Side-chain swaps in a minibinder against a nucleotidyltransferase family protein

The target was a nucleotidyltransferase family protein from Desulfobacterales.

Target sequence: MNPTNPHLQNVVTQLCDTLTKAAIPHAMIGAMALGFYGIPRYTADIDLISDARHIESLLSSMQNLGYHCYHQTDFFAQFEALDPKAGQVDFLLMQTAEGRAMLSDSVIIQDEMLGRIPVVQPTDYAILKLMAMANNRDRRMHDGADLSTLIKADAAGLIHHAFTPLNLERIRQFAQRFGMTQLLSPLLP

Starting binder sequence: SRKERNERVDELLAEIIEIIEEAGEDLDEETLEEIFELAAEIAKFNPNAFKKVIIALFLKLESLKER

Structure prediction before any mutation:
């Protein structure tokens, strides 16, 4: 269940179809990924991960879709559409084996309206959320709420069946390794 | 302006990358604190870029510590 407006749905459909046909690895992250897990979450943001080794092809494909890259670094590329209704698209560019594993482990959801949409696994989503919450945990209330909701939905068996259930041990190990146990503990059942 | 904010982000990233390259696999806690303090400055100029940089840094640190 994806609570999005029709213009955003068309953007996502065209984007993923184009990147797939160009053989550019990609997967949906952020609030839209929650929707594919079965957790309703309104968003206007389109956030994906991709493979940094494909940056030249990504830039070309996005230009063909009518996007202008207004900020590119080794770690991310940010695009805005010439059509203001299409909005912005942000890519996180994976450079490590661990980051690329999130791409290869992603689930391709076949949606009648949106087509084939690659989405990160819930465990990878949770780890990305923890990373984003670091160094400013008092300002990350929305990220903590999203993560808490995912953990509760997983415990209740409500996550979309195409996805692997949360690996809480891996999430705990990540939090312990990077000193985030205090961020994670309140969110666990 | 956005161009000026992007230039500040790029400068901070260049400084972070230089610190990581100089330290290599010998990153200590003090150096890590410096890296994350510089990354936190990015949030002043581009909060969405800040989130992506933080994630990229954790992924890089995860890769180094696995060795």
């Amino acid at each position: 269940m994806n609570p999005t407006n029709p213009h955003l749905q068309n953007v996502v459909t065209q984007l993923c179809d184009t990147l797939t046909k160009a053989a550019i690895p990609h997967a949906m992250i952020g609030a839209m990924a929650l929707g594919f897990y079965g957790i309703p979450r309104y968003t206007a943001d389109i956030d994906l991960i991709s493979d940094a080794r494909h940056i030249e092809s990504l830039l070309s494909s996005m230009q063909n879709l009518g996007y202008h890259c207004y900020h590119q670094t080794d770690f991310f590329a940010q695009f805005e559409a010439l059509d203001p209704k299409a909005g912005q698209v942000d890519f996180l560019l994976m450079q490590t084996a661990e980051g690329r594993a999130m791409l290869s482990d992603s689930v391709i959801i076949q949606d009648e309206m949106l087509g084939r949409i690659p989405v990160v696994q819930p465990t990878d989503y949770a780890i990305l959320k923890l990373m984003a919450m670091a160094n400013n945990r008092d300002r990350r209330m929305h990220d903590g709420a999203d993560l808490s909701t995912l953990i509760k939905a997983d415990a209740a068996g409500l996550i979309h069946h195409a996805f692997t259930p949360l690996n809480l041990e891996r999430i705990r190990q990540f939090a312990q390794r990077f000193g985030m146990t205090q961020l994670l503990s309140p969110l666990l059942p | 302006s956005r161009k000026e904010r992007n230039e500040r982000v790029d400068e901070l990233l260049a400084e972070i990358i230089e610190i990581i390259e100089e330290a290599g696999e010998d990153l200590d806690e003090e150096t890590l604190e410096e890296i994350f303090e510089l990354a936190a400055e990015i949030a002043k100029f581009n909060p969405n870029a800040f989130k992506k940089v933080i994630i990229a840094l954790f992924l890089k640190l995860e890769s180094l510590k696995e060795r």

All structures and binding outcomes were computed predictions, and none was measured experimentally.

The first mutant changed binder asparagine 6, which hydrogen-bonded to target His71 and the Tyr70 backbone, to histidine. Per the model, affinity probably rose, and this became the running best. The histidine kept the backbone bond and lay against both residues, while binder Asn46 gained a hydrogen bond to His71. A larger side chain may have covered this patch better.

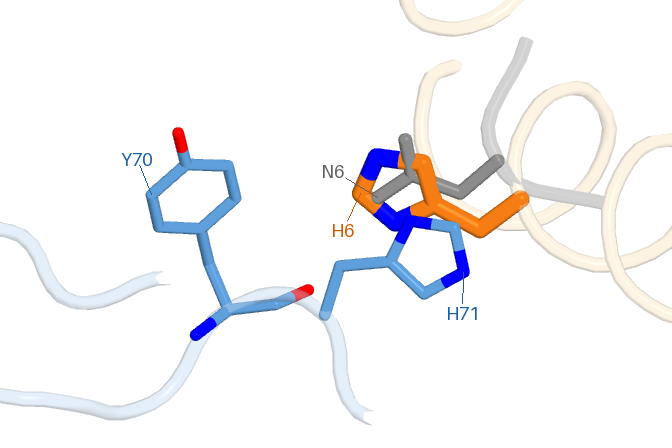
Asparagine 6 to histidine beside Tyr70 and His71, with the old side chain gray, the new orange and target residues blue. Throughout, dashed lines are the polar contacts of just the one model drawn; some don't hold up in repeat predictions, and the text doesn't count them.

Leucine 59, which touched target Met94, Gly99 and Met131, was changed to methionine. Carrying this swap, the binder was predicted to attach less firmly. Methionine additionally reached target Glu98 and Met102, so lost contacts did not explain the decline.

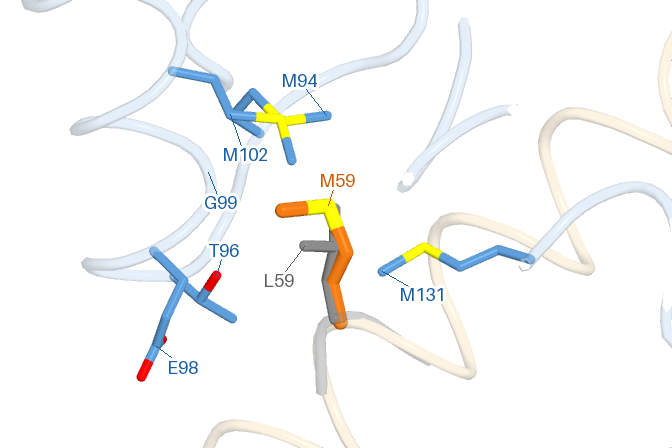
Leucine 59 to methionine near target Met94, Met102 and Met131.

The next mutant combined asparagine 46 to tyrosine, lysine 51 to asparagine, phenylalanine 58 to tyrosine and leucine 59 to phenylalanine. On the target, the asparagine had hydrogen-bonded to His71 and Gln78, the lysine had paired with Asp143, and the others had touched Met131. This binder fell far below the running best in predicted binding. It could not be placed reliably, leaving the cause unresolved.

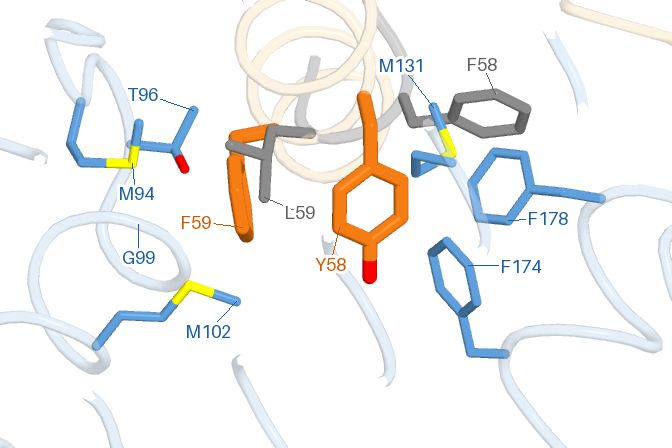
Leucine 59 to phenylalanine and phenylalanine 58 to tyrosine near target Met94, Met131 and Phe178.

Glutamate 21, which had no lasting target contact, was changed to arginine. The model indicated that this probably lowered affinity. Arginine also lacked a steady partner, so the interface offered no explanation.

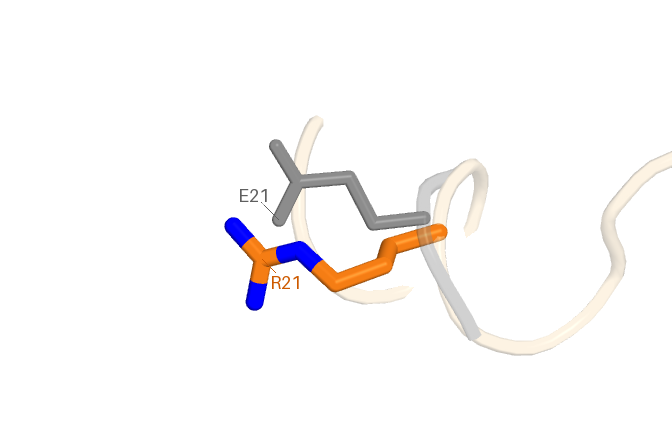
Glutamate 21 to arginine, with no target residue close enough to draw.

Leucine 13, which rested against target Thr73 and Phe75, was changed to lysine. With this swap, the binder was expected to attach far less firmly. No dependable binding arrangement emerged, plausibly because burying a charge against the phenylalanine ring was costly.

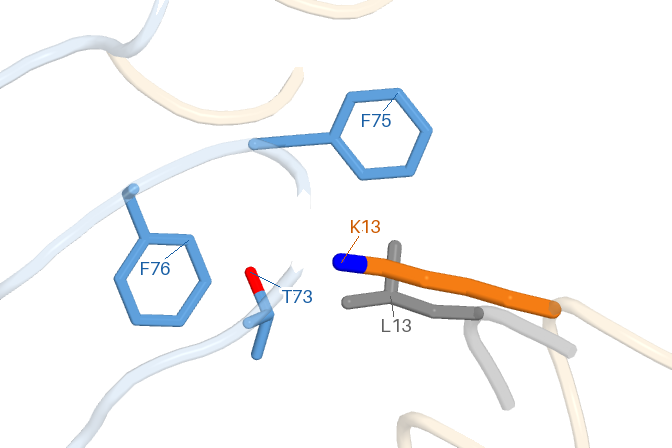
Leucine 13 to lysine, overlaid on the earlier design's pose, near target Thr73, Phe75 and Phe76.

Another mutant combined glutamate 15 to arginine, glutamate 21 to arginine, phenylalanine 50 to glutamate and leucine 59 to methionine. Neither original glutamate had steadily engaged the target, whereas the phenylalanine had touched its Asn136 and the leucine its Met94, Gly99 and Met131. This binder outperformed the running best in predicted binding and replaced it. Binder Glu50 hydrogen-bonded to target Asn135, Met59 touched target Glu98 and Met131, and neither arginine found a partner. Since the swaps at 21 and 59 had each hurt alone, the new hydrogen bond was a plausible, though unisolated, contributor.

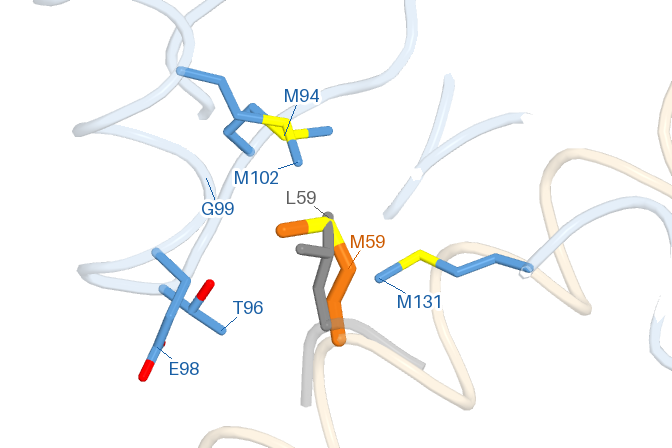
Leucine 59 to methionine near target Met94, Glu98 and Met131.

Asparagine 48 to lysine, glutamate 50 to lysine, lysine 52 to arginine and methionine 59 to glutamate were tested together. The originals had, respectively, grazed target Gln78, bonded to Asn135, paired with Asp90 and touched Glu98 and Met131. Per the model, affinity probably fell sharply. The binder's placement was uncertain, although a carboxylate near target Glu98 or a lysine near target Arg137 could have caused repulsion.

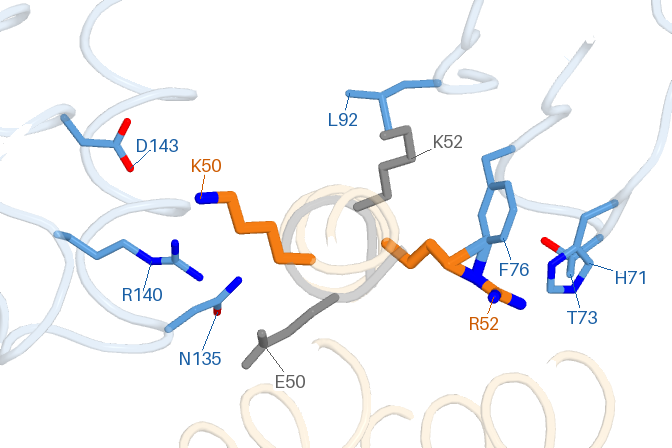
Lysine 52 to arginine and glutamate 50 to lysine near target Phe76, Leu92, Asn135 and Arg140.

The next swaps were leucine 13 to alanine, glutamate 33 to aspartate and isoleucine 54 to lysine. The leucine had touched target Thr73 and Phe75, the isoleucine Asn135, and the glutamate nothing consistently. Carrying these, the binder was predicted to hold far less firmly. The lysine bonded to the target backbone at Ala132 and Ala134, but the alanine did not reach Thr73, and binder Glu50 lost its bond to Asn135. Either loss may have mattered.

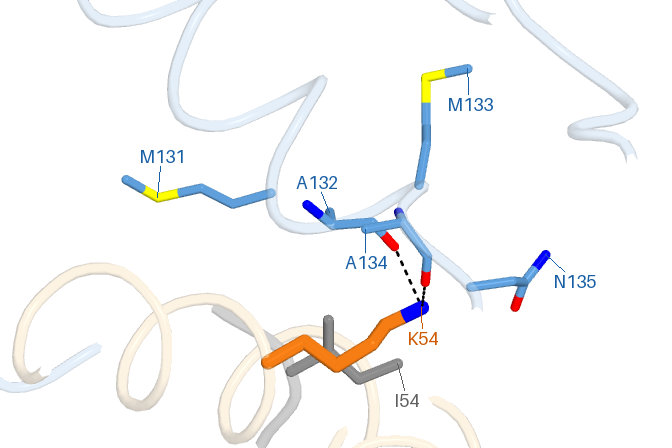
Isoleucine 54 to lysine near target Ala132, Ala134 and Asn135.

Histidine 6, which lay against target Tyr70 and His71 and bonded to the Tyr70 backbone, was changed to arginine. This mutant surpassed the running best in modelled binding and was carried forward. Arginine retained only the His71 contact, so the contacts did not account for the gain.

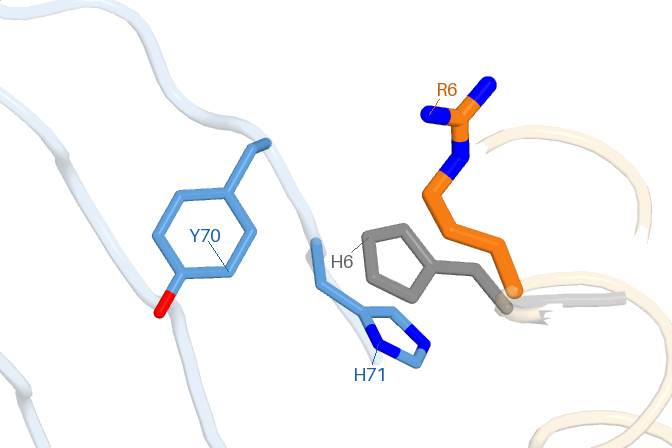
Histidine 6 to arginine beside target Tyr70 and His71.

Alanine 43 to isoleucine, isoleucine 54 to alanine, glutamate 62 to leucine and glutamate 66 to aspartate came together. Position 43 had lacked a steady partner, 54 had touched target Asn135, 62 had touched target Glu98 and Phe178, and 66 had paired with target Arg177. The model suggested a large drop in affinity. Without a reliable complex, no single swap could be blamed.

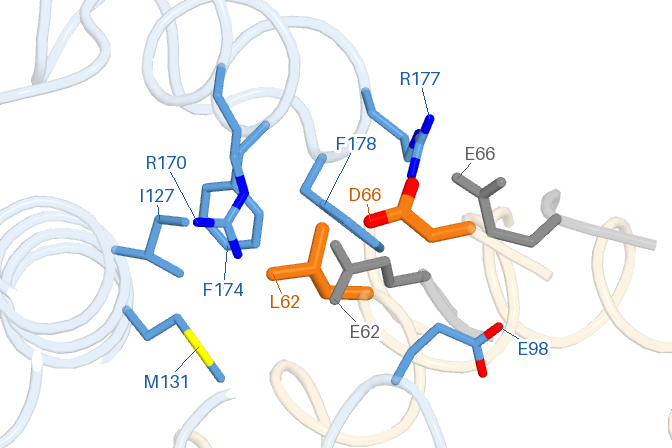
Glutamate 62 to leucine and glutamate 66 to aspartate near target Glu98, Arg177 and Phe178.

Lysine 65, which lay along target Arg177 and Phe178, was changed to alanine. With this swap, the binder was expected to attach less firmly. Alanine only grazed Arg177, suggesting that the long hydrocarbon stem of lysine had supplied useful packing.

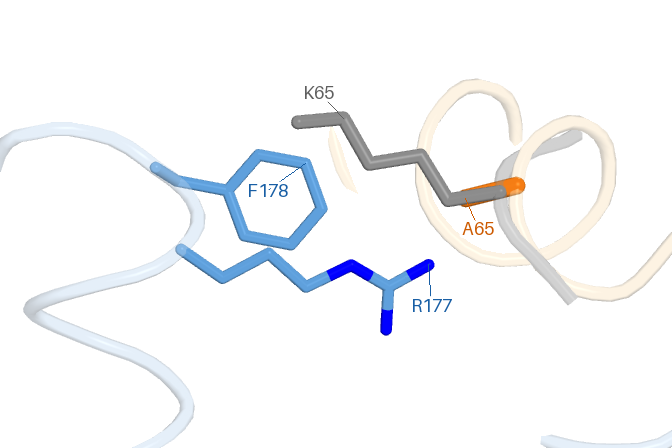
Lysine 65 to alanine beside target Arg177 and Phe178.

Another mutant combined isoleucine 20 to valine, phenylalanine 58 to tyrosine and glutamate 66 to arginine. The isoleucine had made no lasting target contact, and the phenylalanine had nestled among target Met131, Ala134, Phe178 and Met180. The glutamate had paired with target Arg177 but sat near the like-charged Glu98. This binder exceeded the running best in predicted binding and took its place. Tyrosine kept the same neighbours, valine remained unengaged, and arginine formed a salt bridge with Glu98. Turning repulsion into attraction may have helped, although that swap was not tested alone.

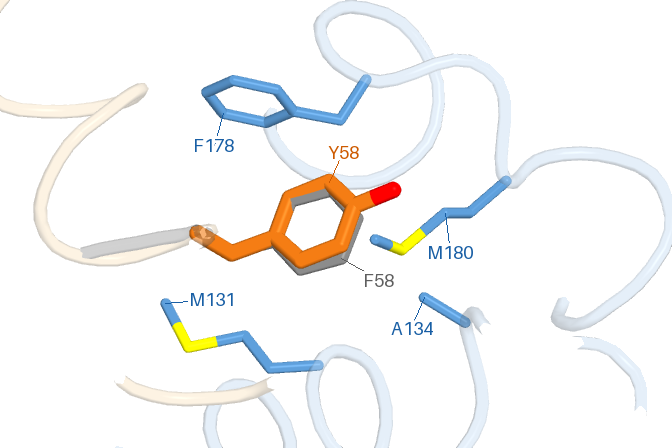
Phenylalanine 58 to tyrosine among target Met131, Ala134, Phe178 and Met180.

Glutamate 62, which touched target Glu98 and Phe178, was changed to aspartate. Per the model, affinity was probably about the same, and the swap was not kept. Aspartate touched target Phe174 and Phe178 and paired with Arg177, apparently an even exchange.

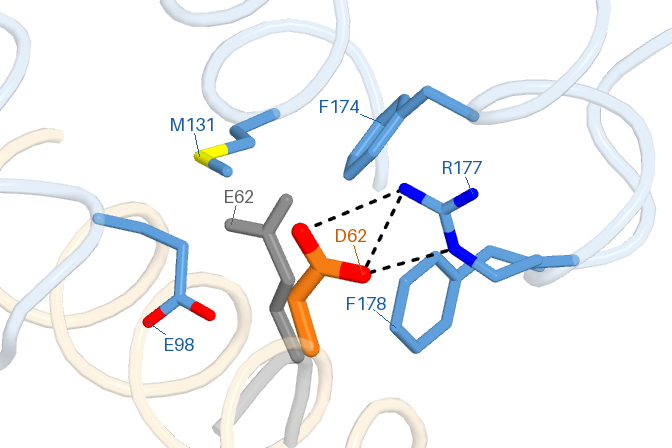
Glutamate 62 to aspartate near target Glu98, Phe174, Arg177 and Phe178.

Phenylalanine 36 to tyrosine, lysine 52 to glutamate, glutamate 62 to lysine and lysine 65 to leucine were combined. On the target, position 36 had touched Ala134 and Asn135, 52 had paired with Asp90, and both 62 and 65 had touched Phe178. Carrying these swaps, the binder was predicted to attach far less firmly. No trustworthy placement emerged, and repulsion between binder Glu52 and target Asp90 was one possible cause.

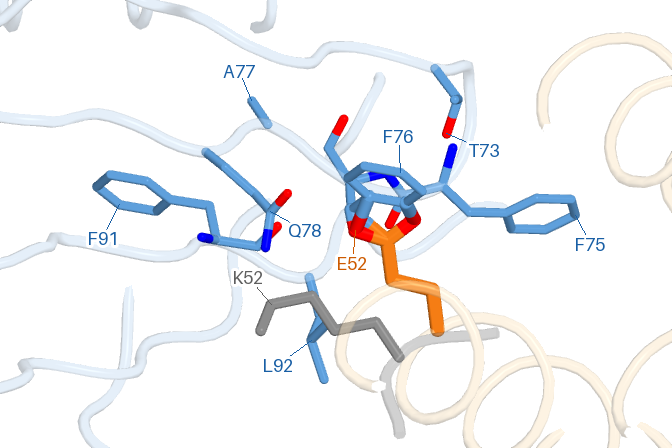
Lysine 52 to glutamate near target Phe76, Phe91 and Leu92.

Lysine 51, which touched target Ala132 and Arg139 and paired with Asp143, was changed to glutamate. This mutant roughly matched the running best in computed binding and was not adopted. Glutamate paired with Arg139 but lay near Asp143, so either charge probably met both attraction and repulsion.

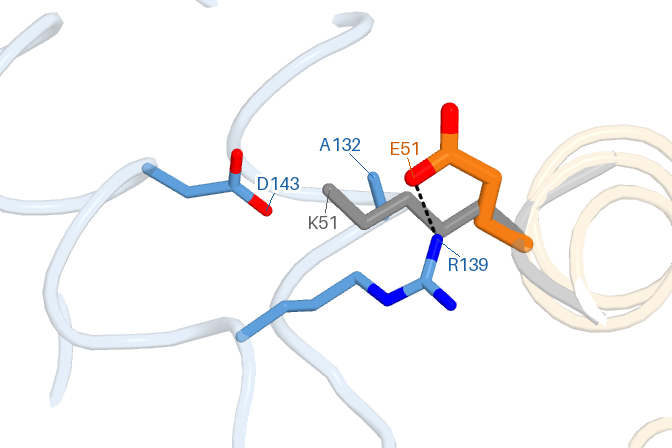
Lysine 51 to glutamate near target Ala132, Arg139 and Asp143.

Glutamate 50 to phenylalanine, tyrosine 58 to phenylalanine and methionine 59 to leucine, all reversions, accompanied leucine 61 to methionine. The glutamate had engaged target Asn135 and Arg137, and the others had touched target Met131, Phe178 or both. The model pointed to much lower affinity. Positions 58 and 61 kept their contacts and 59 regained its original ones, but binder Phe50 only brushed Asn135. Losing the polar bonds there was a likely, though unisolated, contributor.

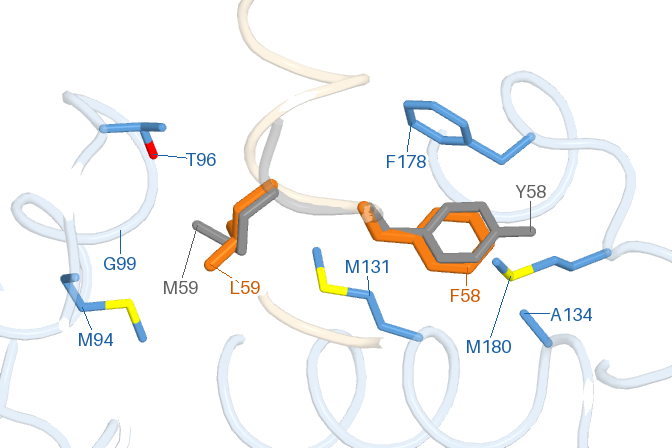
Tyrosine 58 to phenylalanine and methionine 59 to leucine near target Met94, Met131 and Phe178.

The best design overall was the twelfth mutant, which had acquired Arg6, Arg15, Val20, Arg21, Glu50, Tyr58, Met59 and Arg66. It was predicted to bind far better than the starting binder, through a confidently modelled interface.

Final binder sequence: SRKERRERVDELLARIIEIVREAGEDLDEETLEEIFELAAEIAKFNPNAEKKVIIALYMKLESLKRR

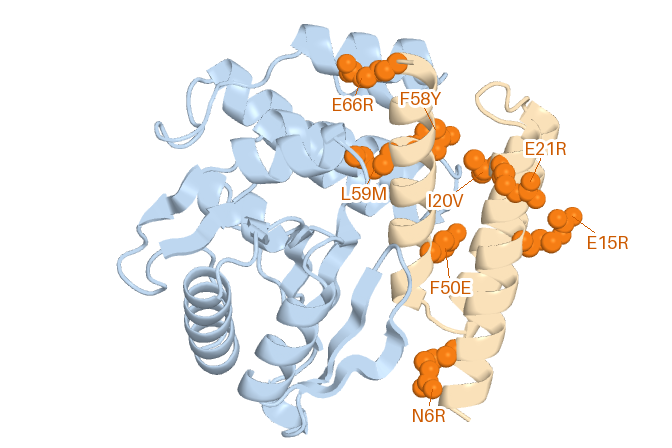
The final complex, with the target pale blue, the binder pale orange and side chains differing from the start as orange spheres.

The predictions favored an interface carried mainly by the binder's first and third helices. On the first, they preferred arginine at 6 against target His71 and hydrophobic leucine at 13 against target Phe75. On the third, they favored a long side chain at 65 along target Arg177 and Phe178. Evidence from combined swaps also supported glutamate at 50 by target Asn135 and Arg137, lysine at 52 by Asp90, isoleucine at 54 by Asn135, and arginine at 66 by Glu98. Binder Ile55, an aromatic ring at 58 and a nonpolar residue at 59 covered target Met131, although methionine at 59 was unfavorable alone. Position 51 tolerated either charge, and 62 either acidic residue. The predictions disfavored lysine at 13, alanine at 65 and, less certainly, charge reversal at 50 or 52 or an acid at 59.